User: What is the target, and where does the antibody sit on it?

Advisor: It is a fungal protein from Mucoromycota, annotated as a mitogen-activated protein kinase. The site spans two helical stretches, mixing hydrophobic patches with acidic side chains. Every structure and binding outcome here is computed, not measured.

User: Here is the target: MSSMSVQDAVETLSFPYYDQGLKAVAISDRDGVTLVKCLSSTASPSILEQVLPTTFAVANAQASKLGLKKNKSIVSIFGLHQVVQLDQSPLIITMVANAHANTGALLDLGNALKEITQVIVNAMQKQQAGNGGVV

And the starting antibody Fv: VH: EVQLVESGGSVVQPGRALRLSCAASGITALPLYTYWVRQAPGKGLEWLGVIFDVSGSTYYADSVKGRFTISRDNSKNTLYLQMNSLRIEDTAVYYCAKRLLDLTDEAKPSEVWGQGTTVTVSS VL: QSVLTQPRSVSGSPGQSVTISCTGTSSDVRNLDYVSWYQQHPGKAPKFMIYDVSNRASGVPDRFSGSKSGNTASLIISGLQAEDEADYYCSSYINRAELVFGGGTQLTVL

Residues are numbered sequentially along each chain. What does heavy-chain S57F + light-chain N95V do?

Advisor: Heavy-chain Ser57 rests on target Pro16, and light-chain Asn95 grazes target Phe15. Predicted affinity falls sharply from the starting design, our parent. No reliable pose emerges. Phenylalanine may crowd the proline, but either replacement could be responsible.

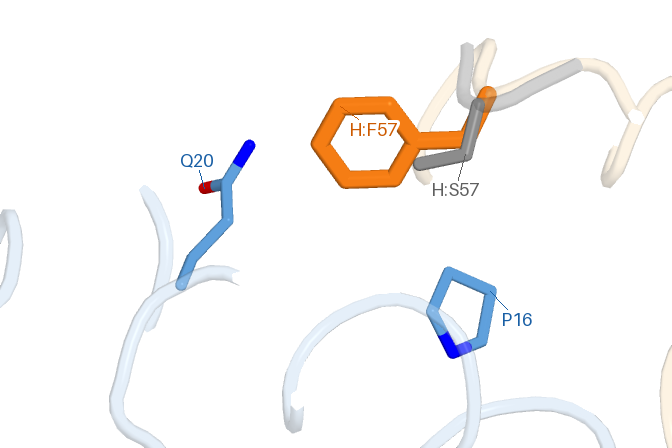
Heavy-chain S57F near target Pro16 and Gln20, with the old side chain gray, the new one orange and target residues blue. The close-ups each come from a single predicted structure, whose polar contacts are dashed; the text follows the consensus of the predictions, so the two can differ.

User: What about heavy-chain L103A + light-chain R96G?

Advisor: Heavy-chain Leu103 packs against target Glu115 and Val119. Light-chain Arg96 forms salt bridges with target Asp8 and Glu11 and leans on Phe15. This mutant is expected to be a much weaker binder, with no dependable placement. Stripping both side chains probably sacrifices packing and charge pairing together.

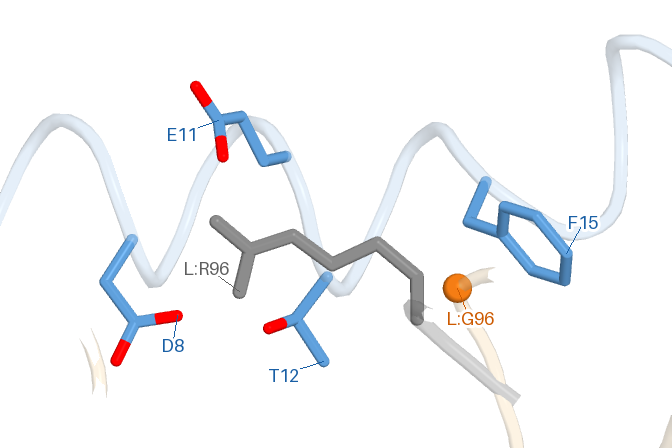
Light-chain R96G with target Asp8, Glu11, Thr12 and Phe15.

User: And light-chain A97L?

Advisor: Ala97 sits against target Phe15. The modelled interface deteriorates greatly. Leucine still touches Phe15, but heavy-chain Ala107 stops packing on target Ser5, and light-chain Asp52 is no longer near target Asp8. The added bulk may nudge the antibody out of position.

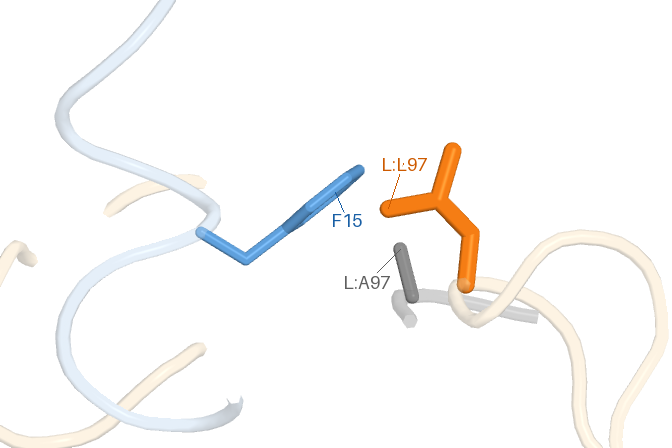
Light-chain A97L beside target Phe15.

User: How does heavy-chain L30V + Y59N fare?

Advisor: Leu30 lies on target Ile116, and Tyr59 on target Phe15. The pair is predicted to impair binding severely, and the complex cannot be modelled with confidence. Both side chains shrink, plausibly giving up hydrophobic contact on both helical stretches.

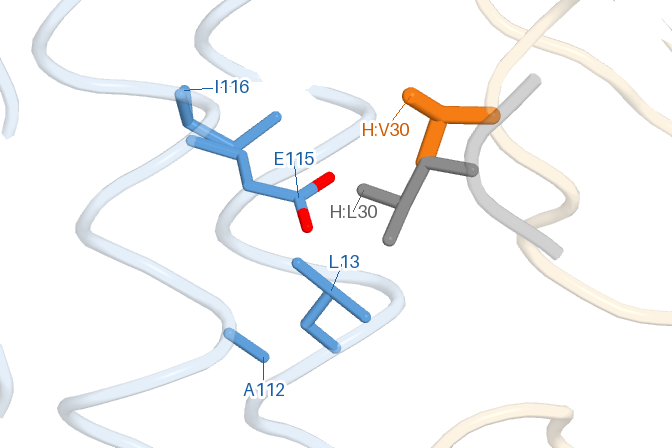
Heavy-chain L30V with target Leu13, Ala112, Glu115 and Ile116.

User: What happens with heavy-chain E106S?

Advisor: Glu106 only brushes target Ser2 and Val119. Predicted affinity rises, and this mutant becomes the parent. Serine keeps just a faint touch on Val119, so the contacts offer little explanation. Shedding a negative charge near an acidic surface may help.

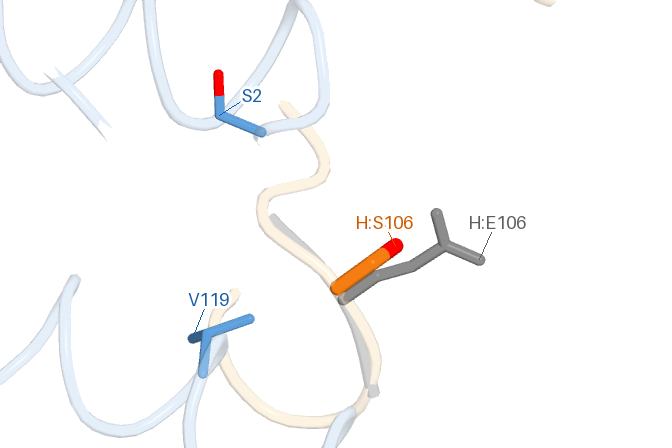
Heavy-chain E106S near target Ser2 and Val119.

User: And heavy-chain S110M?

Advisor: Ser110 has no lasting contact with the target. The replacement is predicted to destabilize the complex greatly, leaving its pose uncertain. Direct contacts cannot explain this; perhaps methionine disturbs the shape of CDR-H3.

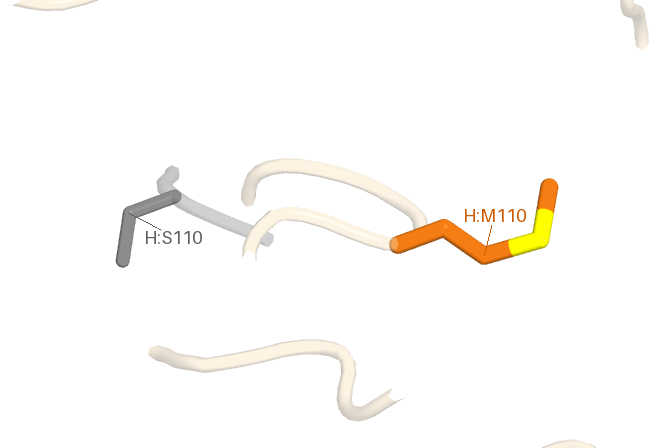
Heavy-chain S110M laid onto the parent's pose, with no target residue close enough to draw.

User: What about heavy-chain P109L + light-chain L99W?

Advisor: Heavy-chain Pro109 skims target Ser5, while light-chain Leu99 makes no consistent target contact. The modelled interface improves, and both replacements enter the parent.

The new leucine packs on target Asp8, while the tryptophan has no steady contact. Heavy-chain Leu32 gains packing on target Ala9, and light-chain Tyr34 and Tyr51 gain hydrogen bonds to target Glu11 and Ser5, respectively. The antibody seems to seat more closely, though either replacement could contribute.

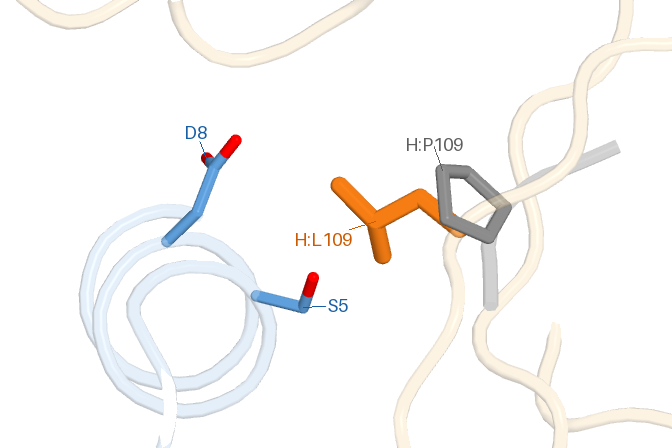
Heavy-chain P109L with target Ser5 and Asp8.

User: What does heavy-chain L101F do?

Advisor: In the parent, Leu101 touches target Ala9 and Ile116. The mutant is expected to be a stronger binder and takes over as parent. Phenylalanine keeps both contacts and adds target Val6 and Val119, although light-chain Tyr51 loses its hydrogen bond to target Ser5. The ring probably fills the hydrophobic patch between the helical stretches more completely.

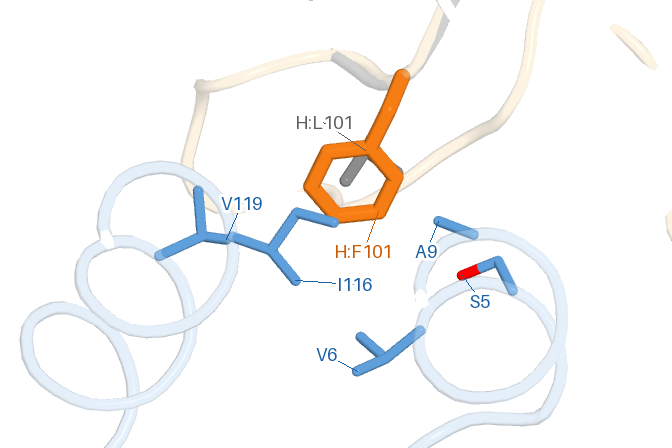
Heavy-chain L101F among target Ser5, Val6, Ala9, Ile116 and Val119.

User: And heavy-chain S55D?

Advisor: Ser55 nestles against target Pro16 and Tyr17. Predicted affinity falls steeply, and no credible pose is found. Burying a carboxylate against those rings, with no positive partner, is probably costly.

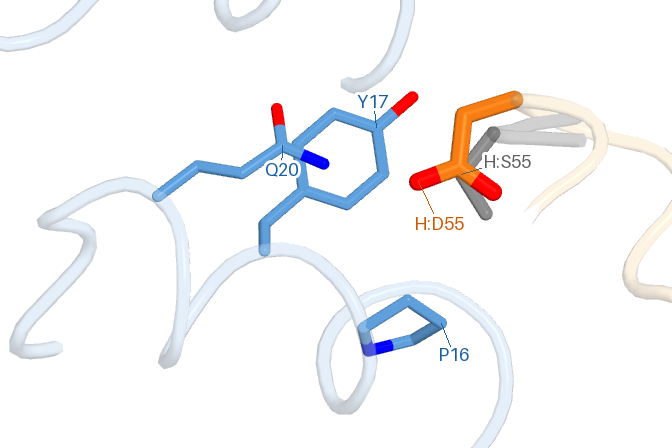
Heavy-chain S55D laid onto the parent's pose, near target Pro16, Tyr17 and Gln20.

User: How about light-chain Y93N?

Advisor: Tyr93 makes glancing contact with target Glu11. Predicted affinity is essentially unchanged, so the parent stays. Asparagine has no steady target contact, while light-chain Tyr51 regains its hydrogen bond to target Ser5. The ring at position 93 appears to contribute little.

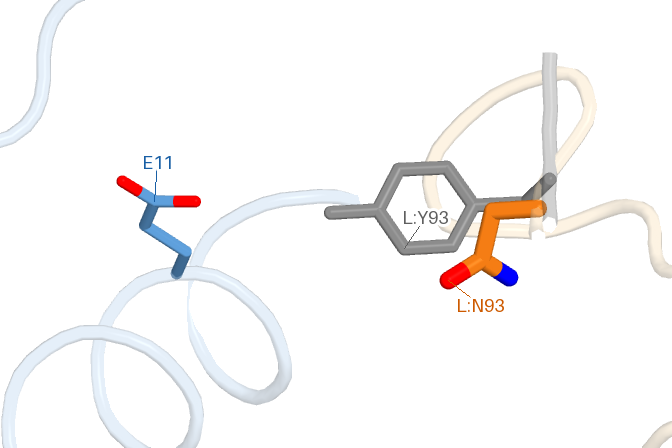
Light-chain Y93N near target Glu11.

User: What happens with light-chain R96E?

Advisor: Arg96 pairs with target Asp8 and Glu11, hydrogen-bonds to Thr12, and packs along Glu11, Thr12 and Phe15. Reversing its charge is predicted to impair binding heavily.

The antibody shifts, leaving the glutamate just grazing target Ser41. Heavy-chain Ala107 loses its backbone hydrogen bond to target Ser5, and light-chain Asn95 leaves target Phe15. Repulsion has probably replaced the attraction to the acidic pair.

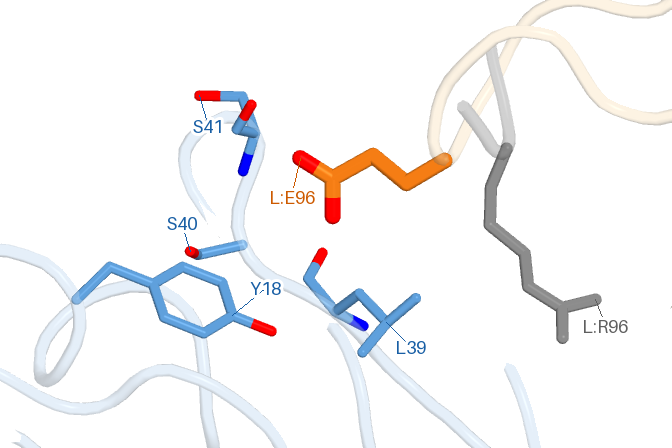
Light-chain R96E, with the parent laid onto the mutant's pose, near target Tyr18, Leu39, Ser40 and Ser41.

User: And heavy-chain L109Y?

Advisor: Leu109 packs on target Asp8. A far weaker binder is expected, and the mutant has no trustworthy pose. Tyrosine's long, rigid ring may not fit where leucine meets the helix.

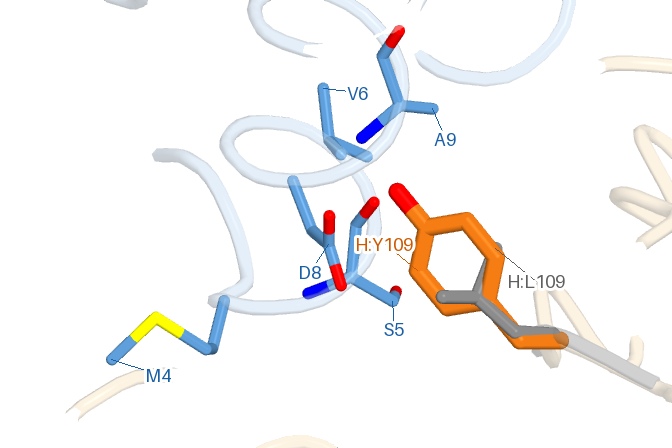
Heavy-chain L109Y laid onto the parent's pose, with target Met4, Ser5, Val6, Asp8 and Ala9.

User: What about heavy-chain Y33K + L103F?

Advisor: Tyr33 contacts target Thr12, and Leu103 covers target Glu115 and Val119. Together the replacements are predicted to destabilize the complex. Both new side chains keep those partners, while heavy-chain Tyr59 gains packing on target Phe15 and light-chain Asn55 a hydrogen bond to target Ser5. These contacts do not explain the decline or single out either replacement.

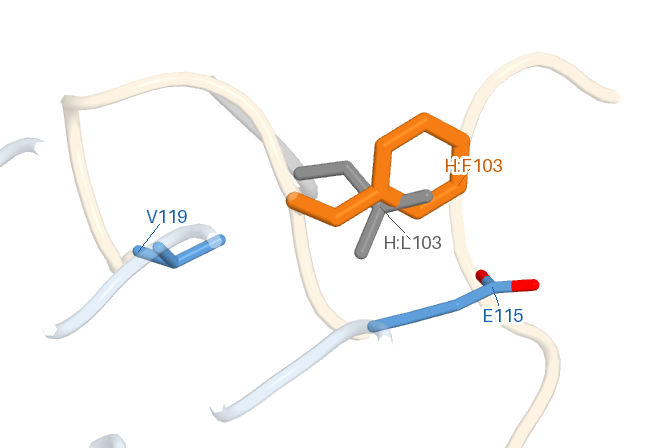
Heavy-chain L103F with target Glu115 and Val119.

User: How does heavy-chain F52R + light-chain Y34M fare?

Advisor: Heavy-chain Phe52 lies over target Thr12 and Pro16. Light-chain Tyr34 packs on target Met4 and Asp8 and hydrogen-bonds to Glu11. The modelled interface deteriorates drastically, with no convincing arrangement left. Arginine puts charge on an uncharged patch and methionine lacks the hydroxyl, so either or both may be at fault.

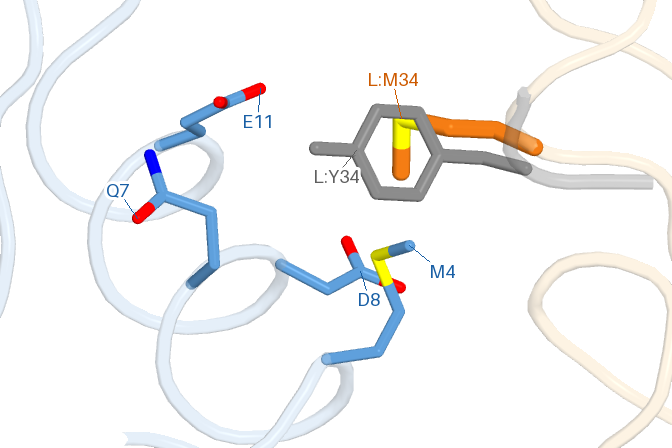
Light-chain Y34M laid onto the parent's pose, with target Met4, Gln7, Asp8 and Glu11.

User: And heavy-chain L109T?

Advisor: This again replaces the leucine resting on target Asp8. Predicted affinity falls a long way. Threonine makes no lasting target contact and is probably too short. Taken with the tyrosine mutant, this suggests the position needs leucine's reach without a ring's bulk.

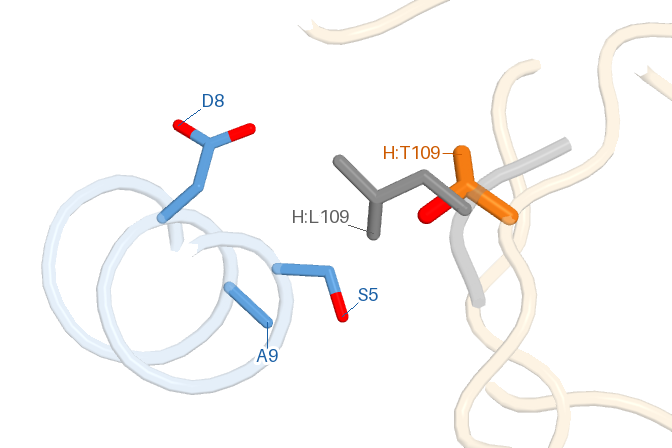
Heavy-chain L109T near target Ser5, Asp8 and Ala9.

User: What does heavy-chain V54R + S55I do?

Advisor: Val54 touches target Leu13 and Ala112, and Ser55 touches target Pro16 and Tyr17. Predicted affinity holds about level, and the parent is kept.

Arginine gives up Leu13 but keeps Ala112, adding a salt bridge to target Asp108 and a hydrogen bond to its backbone. Isoleucine keeps serine's partners and adds target Gln20. Heavy-chain Phe52 gains target Phe15, and heavy-chain Tyr59 hydrogen-bonds to target Asp19. However, heavy-chain Ser57 leaves target Pro16, and light-chain Asn95 leaves target Phe15. The gains and losses may simply cancel.

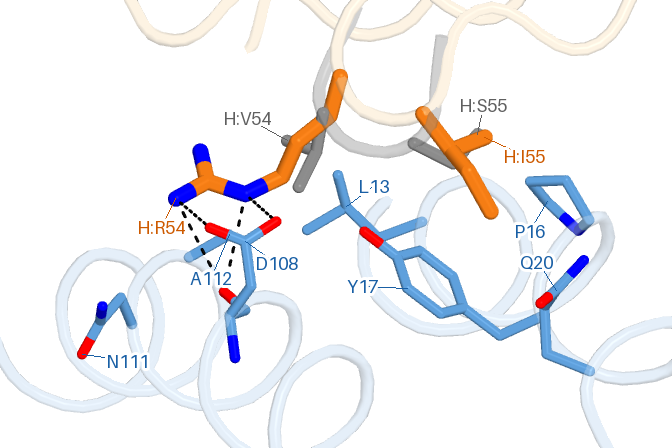
Heavy-chain V54R + S55I with target Leu13, Pro16, Tyr17, Gln20, Asp108, Asn111 and Ala112.

User: Which design comes out best overall?

Advisor: The one carrying heavy-chain L101F + E106S + P109L and light-chain L99W. Its interface is modelled with confidence, and it is expected to be a much stronger binder than the starting design.

Its sequence is: VH: EVQLVESGGSVVQPGRALRLSCAASGITALPLYTYWVRQAPGKGLEWLGVIFDVSGSTYYADSVKGRFTISRDNSKNTLYLQMNSLRIEDTAVYYCAKRLFDLTDSAKLSEVWGQGTTVTVSS VL: QSVLTQPRSVSGSPGQSVTISCTGTSSDVRNLDYVSWYQQHPGKAPKFMIYDVSNRASGVPDRFSGSKSGNTASLIISGLQAEDEADYYCSSYINRAEWVFGGGTQLTVL

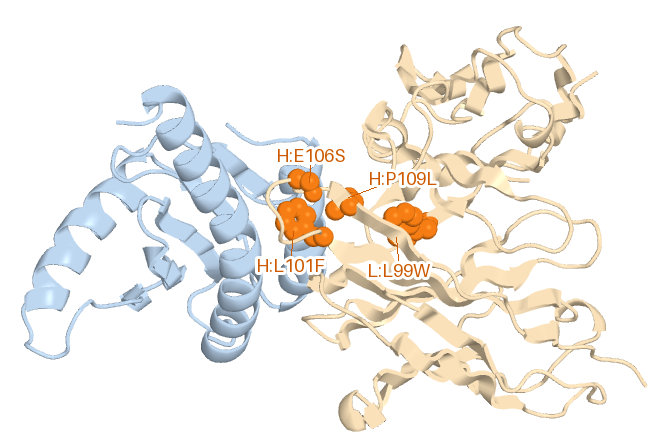
The whole final complex, with the target pale blue, the antibody pale orange and side chains that differ from the start as orange spheres.

User: So what does this target want from a binder?

Advisor: The predictions favor hydrophobic packing across both helical stretches, with a positive charge at the acidic pair. That means phenylalanine at heavy-chain 101 against target Val6, Ala9, Ile116 and Val119, leucine at heavy-chain 109 against target Asp8, and arginine at light-chain 96 for target Asp8 and Glu11. Small residues are favored at light-chain 97 and heavy-chain 106 and 110.

Heavy-chain Leu30, Tyr33, Phe52 and Leu103 and light-chain Tyr34 also carry the modelled interface and look worth keeping, though they are replaced only in pairs. Heavy-chain Asp105 adds a salt bridge to target Lys126, and heavy-chain Ala107 a backbone hydrogen bond to target Ser5.

The predictions disfavor acidic side chains at heavy-chain 55 and light-chain 96, extra bulk at light-chain 97 and heavy-chain 110, and tyrosine or threonine at heavy-chain 109.